Student: The binder covers a surface of strands, a short helix and a loop on a DUF3575 domain-containing protein from the Bacteroidota/Chlorobiota group.

The target is: MKKILVLLFFSVCMNSYAQKNVLKFNPVSLIFGVGKVTYENVLTESTSFELSATYNSLDLGLLGKSTGVGGQVKYKIYFSDTAPDGWYVAPAVGYSGTKYESMGSDYGINGFSIAGLVGHQWVFGDGRGFTIDINTGIGYNNWSVDGDAVITRGDGLGLKGNLSFGWAF

The starting nanobody is: QVQLVESGGGLVQPGGSLRLSCAASGFTFSIYTMNWYRQVPGQGLEWVTSINLFGLTSYADSVKGRFTVSRDNPKSTVSLQMNSLKPEDTGVYYCMASFEFGGLILHWGQGTQVTVSS

Computed backbone of the complex, before any changes:
Amino acid sequence: MKKILVLLFFSVCMNSYAQKNVLKFNPVSLIFGVGKVTYENVLTESTSFELSATYNSLDLGLLGKSTGVGGQVKYKIYFSDTAPDGWYVAPAVGYSGTKYESMGSDYGINGFSIAGLVGHQWVFGDGRGFTIDINTGIGYNNWSVDGDAVITRGDGLGLKGNLSFGWAF
Amino acid sequence: QVQLVESGGGLVQPGGSLRLSCAASGFTFSIYTMNWYRQVPGQGLEWVTSINLFGLTSYADSVKGRFTVSRDNPKSTVSLQMNSLKPEDTGVYYCMASFEFGGLILHWGQGTQVTVSS
């Protein structure tokens, strides 16, 4: 069900906005068990819409396991009329859910995030080719816990970062 | 190699105090949010407190006013001072470091037992 909805959303976005596109992934986070795939669609010469999906999996041995999925939406505003290339700011919102298995109990931590990001994207090959995107910013996370036992939620401001590589077409 | 090692747990009478410590290595400690969680027997994992890279702290309502979290970035340690301990505070206390890069990166310690019993 979720995979079908994601594919349908990509199809609509590509049909509605299909002048320039970028597909990206973050290889650095894979070292830490986090996979991220990102699709960007240019809306105007200075703006784009970006959709990301994440998957994380950690096996902590005796401490337990975690597995999670998430999504993020960014609205990227480039300072120049050169989207998807150049300096940008991006308000972003995200939602994630992570399931923990620990000490004979299963529970989930779900949450949303809001963030303000600043970054730079390099697009080589005269706007169609290899792409590098790096950003950083401050986000606020609001977590809630679903499950039998844990009641307390955690909140807070945090530093966020991302490095992606991809292909513009 | 990333490693988090908790220490300072033990047996204490109600109303007593303990100080937990968590020594970190293998990552850039100063940019991580450091967290304390506890596992109460027969219940799930409960968030206790966090301290972010700016030194801003937050606490669960059940421990506010009794527990104090602090971090020492040069020594890559986070500490939890637990005062006015109650039997309900009994559990295994875990240190967790979190950072968002592309997605949420988590590092967990192995835990230290805290028992509050008369």
């Amino acid at each position: 069900m979720k995979k079908i909805l994601v594919l349908l959303f990509f199809s609509v976005c590509m049909n509605s906005y299909a002048q320039k596109n970028v597909l990206k992934f973050n290889p650095v986070s894979l070292i830490f068990g986090v996979g991220k795939v990102t699709y960007e669609n240019v809306l105007t010469e200075s703006t784009s819409f970006e959709l990301s999906a994440t998957y994380n999996s950690l096996d902590l041995g005796l401490l337990g396991k975690s597995t999670g999925v998430g999504g993020q939406v960014k609205y990227k505003i480039y300072f120049s009329d050169t989207a998807p290339d150049g300096w940008y700011v991006a308000p972003a919102v995200g939602y994630s859910g992570t399931k923990y298995e620990s000490m004979g109990s299963d529970y989930g931590i779900n949450g949303f995030s809001i963030a303000g990001l600043v970054g730079h994207q390099w697009v080589f090959g005269d706007g169609r080719g290899f792409t590098i995107d790096i950003n950083t910013g401050i986000g606020y996370n609001n977590w809630s816990v679903d499950g039998d036992a844990v009641i307390t939620r955690g909140d807070g401001l945090g530093l966020k970062g991302n490095l992606s590589f991809g292909w513009a077409f | 190699q990333v490693q988090l090692v908790e220490s300072g747990g033990g047996l204490v009478q109600p109303g007593g105090s303990l100080r937990l410590s968590c020594a970190a290595s293998g990552f850039t400690f100063s940019i991580y949010t450091m967290n304390w969680y506890r596992q109460v027997p027969g219940q799930g994992l409960e968030w206790v407190t966090s301290i972010n890279l700016f030194g801003l702290t937050s606490y669960a309502d059940s421990v506010k006013g009794r527990f104090t979290v602090s971090r020492d970035n040069p020594k890559s340690t986070v500490s939890l001072q637990m005062n006015s301990l109650k039997p309900e505070d009994t559990g295994v206390y875990y240190c967790m470091a979190s950072f968002e890069f592309g997605g949420l990166i988590l590092h967990w310690g192995q835990g230290t037992q805290v028992t509050v019993s008369s």

What holds them together?

Tutor: All structures and outcomes here are computed, not measured. Numbering runs sequentially along each chain, without an antibody scheme. The binder's CDR3 pairs its backbone with target G161 and reaches the helix at V28 and F32. CDR2 lies by target I138, L157 and L159, while the framework meets target L60, L63 and the loop around R153.

Student: Binder L106, in CDR3, only grazes target L58. What does L106E do?

Tutor: This design scores above the start and becomes the running best. Glutamate forms a salt bridge with target R153 and a hydrogen bond with target Y100, probably a better use of this spot than an idle leucine. Framework Y37 and L45 also gain hydrogen bonds to the backbone of target T152 and I151, respectively.

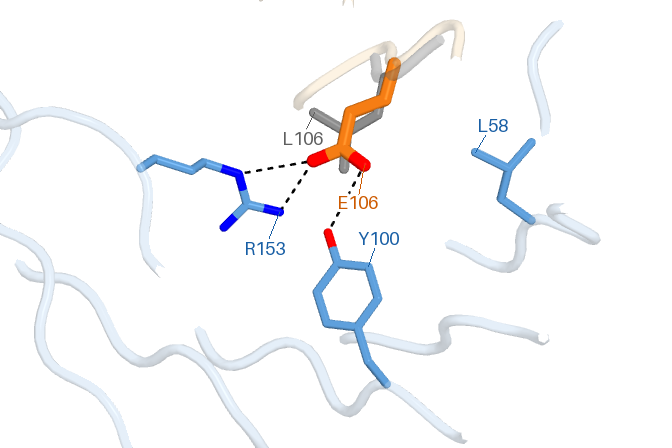
L106E with target L58, Y100 and R153; close-ups show the old side chain gray, the new one orange and target residues blue. Dashes in these pictures mark polar contacts in a single prediction; the description keeps to bonds found in a majority of the models.

Student: Binder F101, also in CDR3, rests against target V28, G161, N162 and L163. How does F101R fare?

Tutor: It scores far below the running best, and the binder cannot be placed reliably. A flexible, charged side chain is presumably a poor substitute for a ring beside valine and leucine.

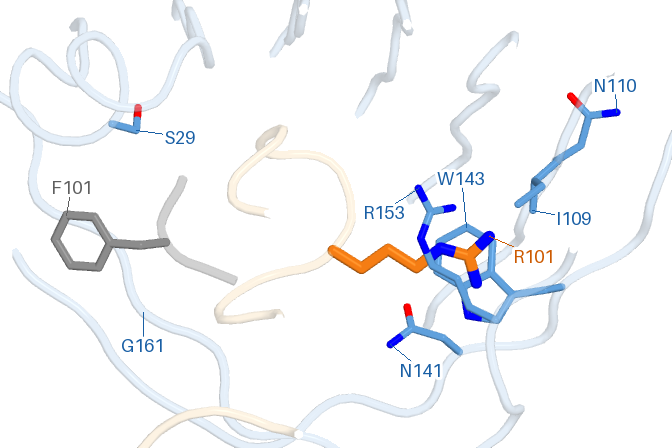
F101R laid onto the earlier design's pose, with target residues including S29, W143, R153 and G161.

Student: Further along CDR3, binder G103 just brushes target V34. What about G103M?

Tutor: That scores below the running best. Methionine does settle against V34, but framework L45 loses its packing with target I151, and W108 with target L60. A side chain here may shift how the whole binder sits.

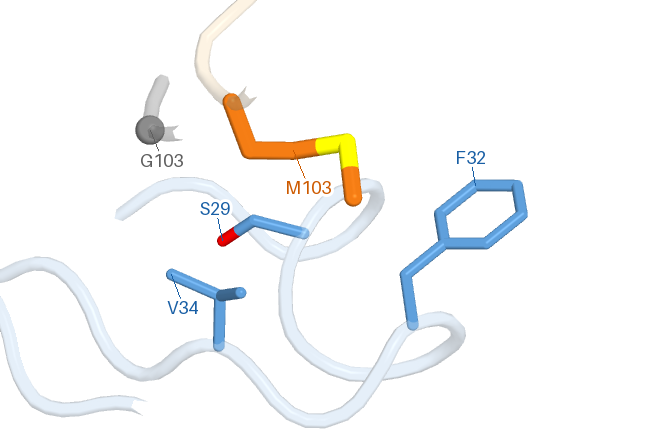
G103M with target S29, F32 and V34.

Student: The backbone of binder G102 hydrogen-bonds to target K36 and to the backbone of target G161. What happens with G102W?

Tutor: The design scores far below the running best, with no dependable binding arrangement. So large a ring probably cannot fit where the two backbones meet.

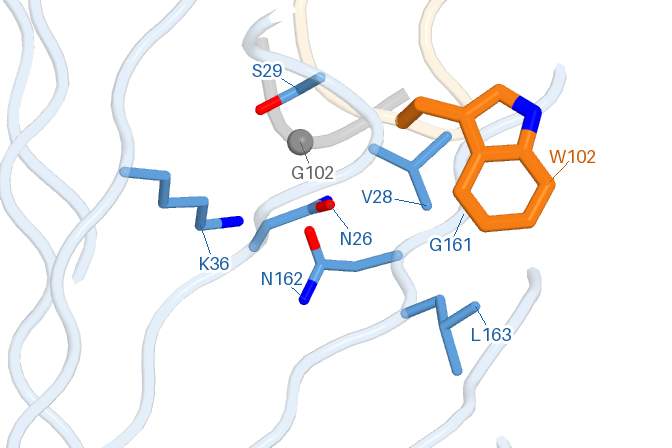
G102W with target residues including N26, K36 and G161.

Student: Binder L104, in CDR3, leans on target R153. And L104I?

Tutor: It scores about level, so leucine stays. Isoleucine touches target W143 instead, apparently trading one contact for another of similar worth.

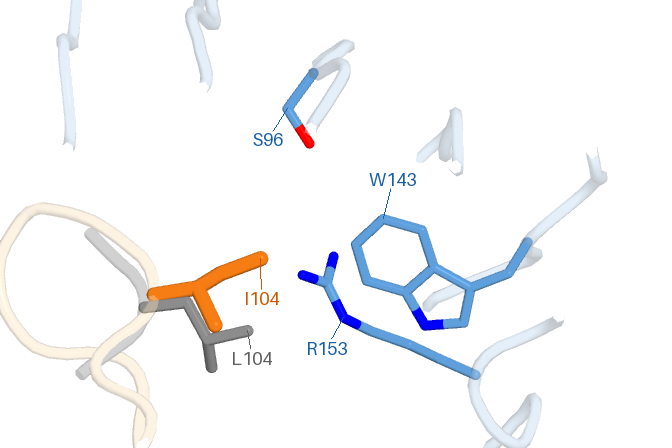
L104I with target S96, W143 and R153.

Student: In CDR3, binder E100 lies along target K160, forms a salt bridge with it and pairs backbones with G161. What does E100D change?

Tutor: It scores above the running best and is carried forward. Aspartate keeps all three interactions, while binder L45 loses its hydrogen bond to target I151, and G102 its bond to target K36. The contacts don't explain the gain, though a shorter side chain may hold the salt bridge with less freedom to lose.

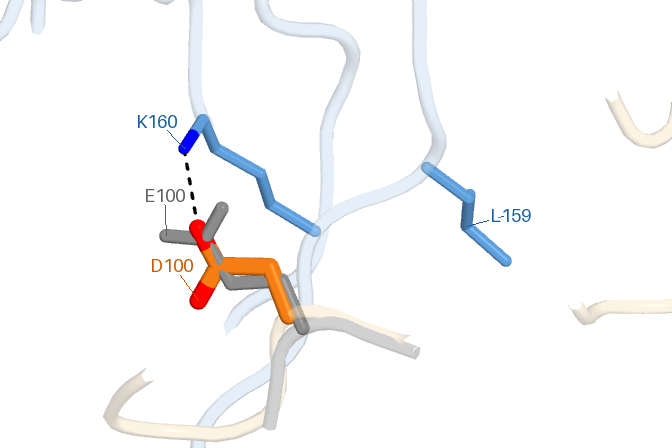
E100D with target L159 and K160.

Student: Binder F101 still sits against target V28 and G161 through L163. How about F101Y?

Tutor: Tyrosine scores below the running best. It keeps the other contacts but loses L163, suggesting that the added hydroxyl disturbs the ring's fit at a nonpolar spot.

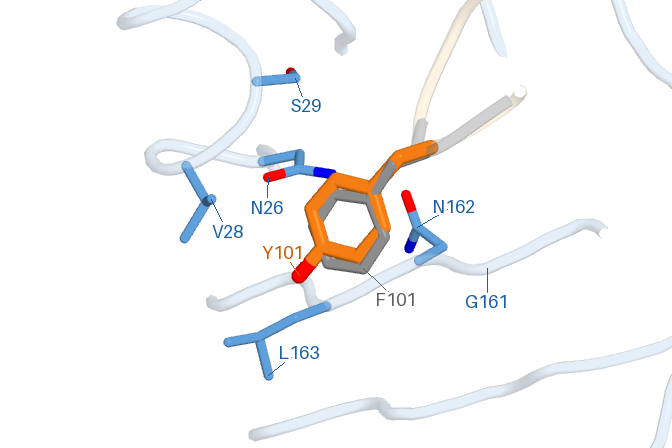
F101Y with target residues including V28, G161, N162 and L163.

Student: In CDR2, binder L53 touches target G158 and L159. Where does L53W land?

Tutor: It scores above the running best and takes its place. Tryptophan spans target I138, L157, G158 and L159, and its broad ring likely covers this hydrophobic patch more fully. The neighboring binder F54 gives up I138, while L45 regains its backbone bond with target I151.

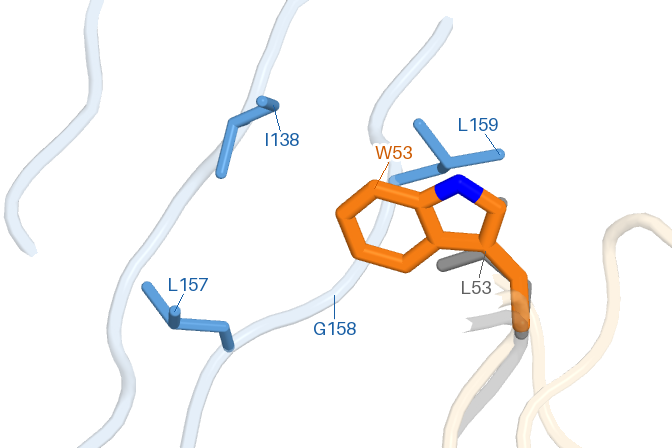
L53W with target I138, L157, G158 and L159.

Student: Binder G102 now has only its backbone bond with target G161. What does G102N do?

Tutor: The two designs score about the same, and glycine is retained. Asparagine keeps that bond and adds hydrogen bonds to target N26, S29 and the L163 backbone. However, binder F101 slips from target V28 and picks up S29, L104 leaves target R153, and L45 loses packing with target I151. A compact polar group seems to fit, with gains and losses cancelling.

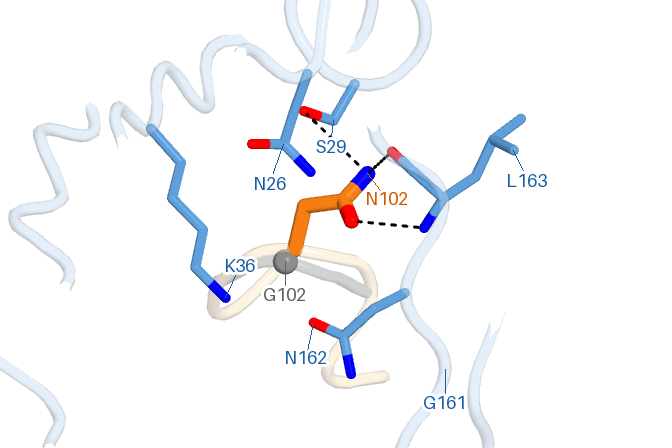
G102N with target residues including N26, S29, G161 and L163.

Student: Binder E106 has its salt bridge with target R153. What if E106L restores the leucine?

Tutor: The reversal scores below the running best. Leucine touches target Y100, but the salt bridge is gone, as are hydrogen bonds from framework Y37, G44 and L45 to target T152, Y107 and I151. Together with L106E, this suggests the acid helps seat the framework against the target's loop.

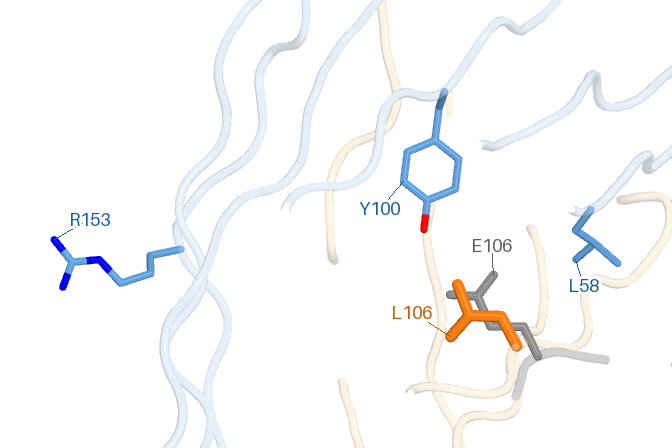
E106L with target L58, Y100 and R153.

Student: Binder G103 remains in faint contact with target V34. How does G103D turn out?

Tutor: It scores far below the running best, and no trustworthy pose emerges. Since methionine also loses ground, this position may need glycine's small size or backbone freedom, and a charge beside valine could add to the cost.

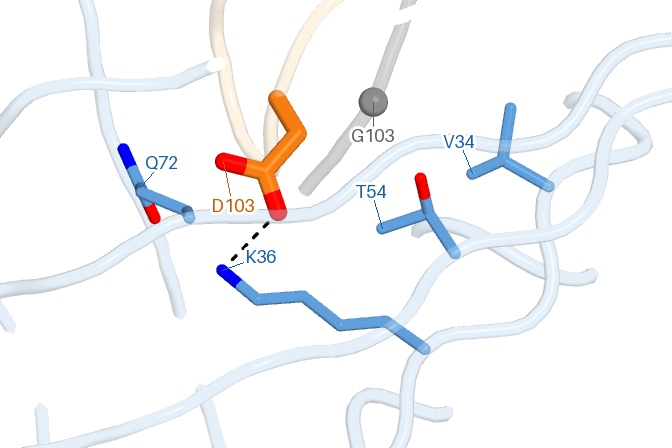
G103D with target V34, K36, T54 and Q72.

Student: At binder G102, whose backbone pairs with target G161, what about G102L?

Tutor: Leucine scores far below the running best, leaving the binder's placement uncertain. Asparagine is similar in size and tolerated, so bulk cannot be the whole story. A side chain here probably has to satisfy the polar groups around it, which leucine cannot do.

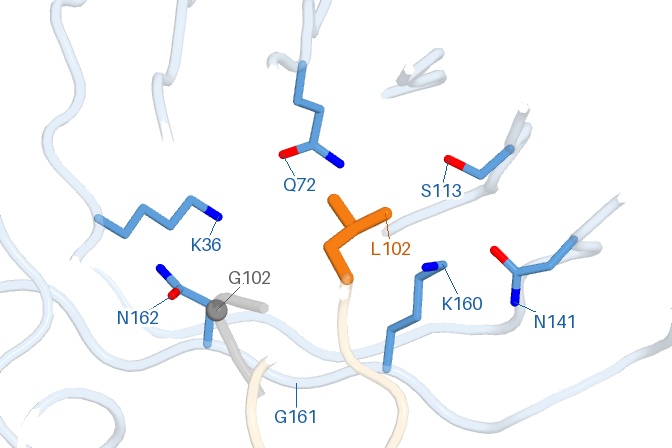
G102L laid onto the earlier design's pose, with target residues including K36, K160, G161 and N162.

Student: Binder W53 covers target I138 and L157 through L159. What comes of W53M?

Tutor: This swap scores far below the running best. Methionine reaches only L159, although binder F54 returns to target I138. Leucine and methionine both trail tryptophan, so breadth appears to matter beyond simply being hydrophobic.

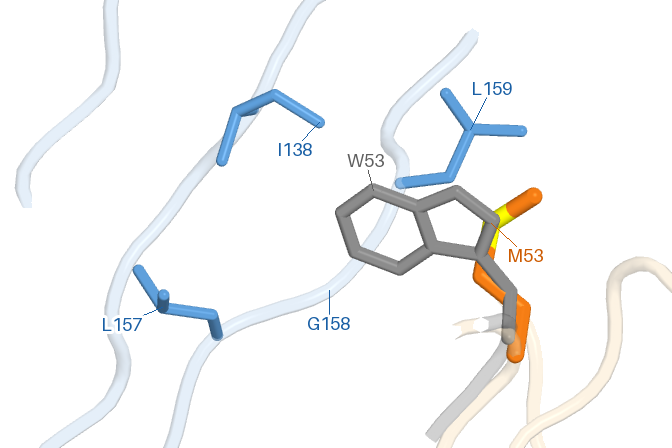
W53M with target I138, L157, G158 and L159.

Student: Binder F101 touches target V28, G161, N162 and L163 as before. How does F101Y do with W53 present?

Tutor: Once more it scores below the running best. The ring again loses L163, and this time binder Y37 loses its hydrogen bond to target T152 and L45 lets go of target I151. The repeat supports the idea that the hydroxyl suits this site poorly.

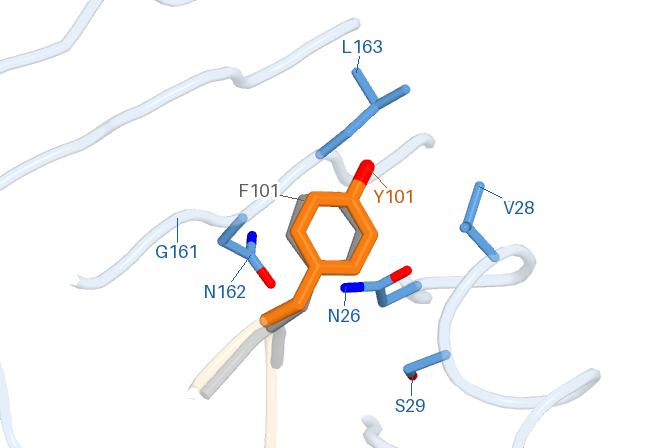
F101Y with target residues including V28, S29, G161 and L163.

Student: And F101I, replacing the binder's ring at that same site by target V28 and L163?

Tutor: It scores far below the running best, with no convincing placement on the target. Isoleucine is nonpolar, but its shorter, branched shape probably cannot fill the space of a flat ring.

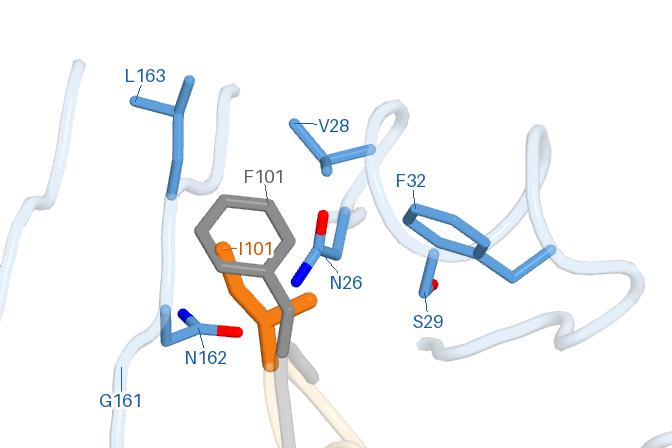
F101I with target residues including V28, F32, G161 and L163.

Student: Which design is best overall?

Tutor: The one carrying L53W, E100D and L106E. It scores far above the start, although its predicted interface is only moderately confident.

Its sequence is: QVQLVESGGGLVQPGGSLRLSCAASGFTFSIYTMNWYRQVPGQGLEWVTSINWFGLTSYADSVKGRFTVSRDNPKSTVSLQMNSLKPEDTGVYYCMASFDFGGLIEHWGQGTQVTVSS

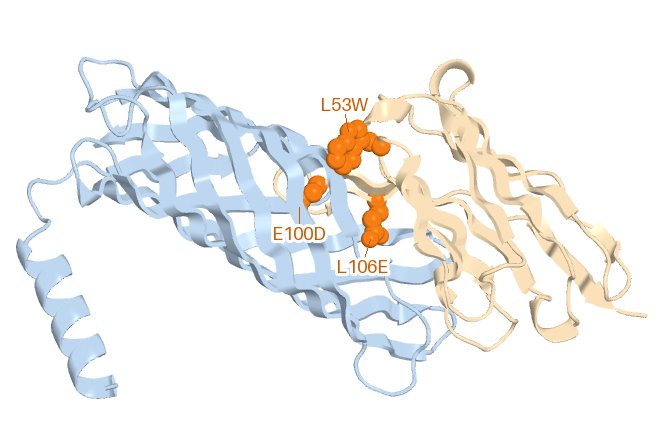
The final complex, with the target pale blue, the binder pale orange and the side chains that differ from the start as orange spheres.

Student: So what does this target want from a binder?

Tutor: The predictions favor two aromatic anchors: tryptophan at binder position 53, over target I138 and L157 through L159, and phenylalanine at 101, by target V28 and L163. They also favor two acids facing positive charges: aspartate at binder 100 for target K160, and glutamate at 106 for target R153.

Binder positions 100 and 102 pair their backbones with target G161. Glycine suits 102 and 103, with asparagine an even trade at 102, and either leucine or isoleucine serves at 104. The framework adds contacts with target L60, L63 and the loop from I151 to G154, though no swap tests those binder residues directly.

In the binder, the predictions argue against leucine or methionine at 53, and against arginine, isoleucine or, less severely, tyrosine at 101. They also disfavor bulky hydrophobic groups at 102, methionine and especially aspartate at 103, and giving up the acid at 106.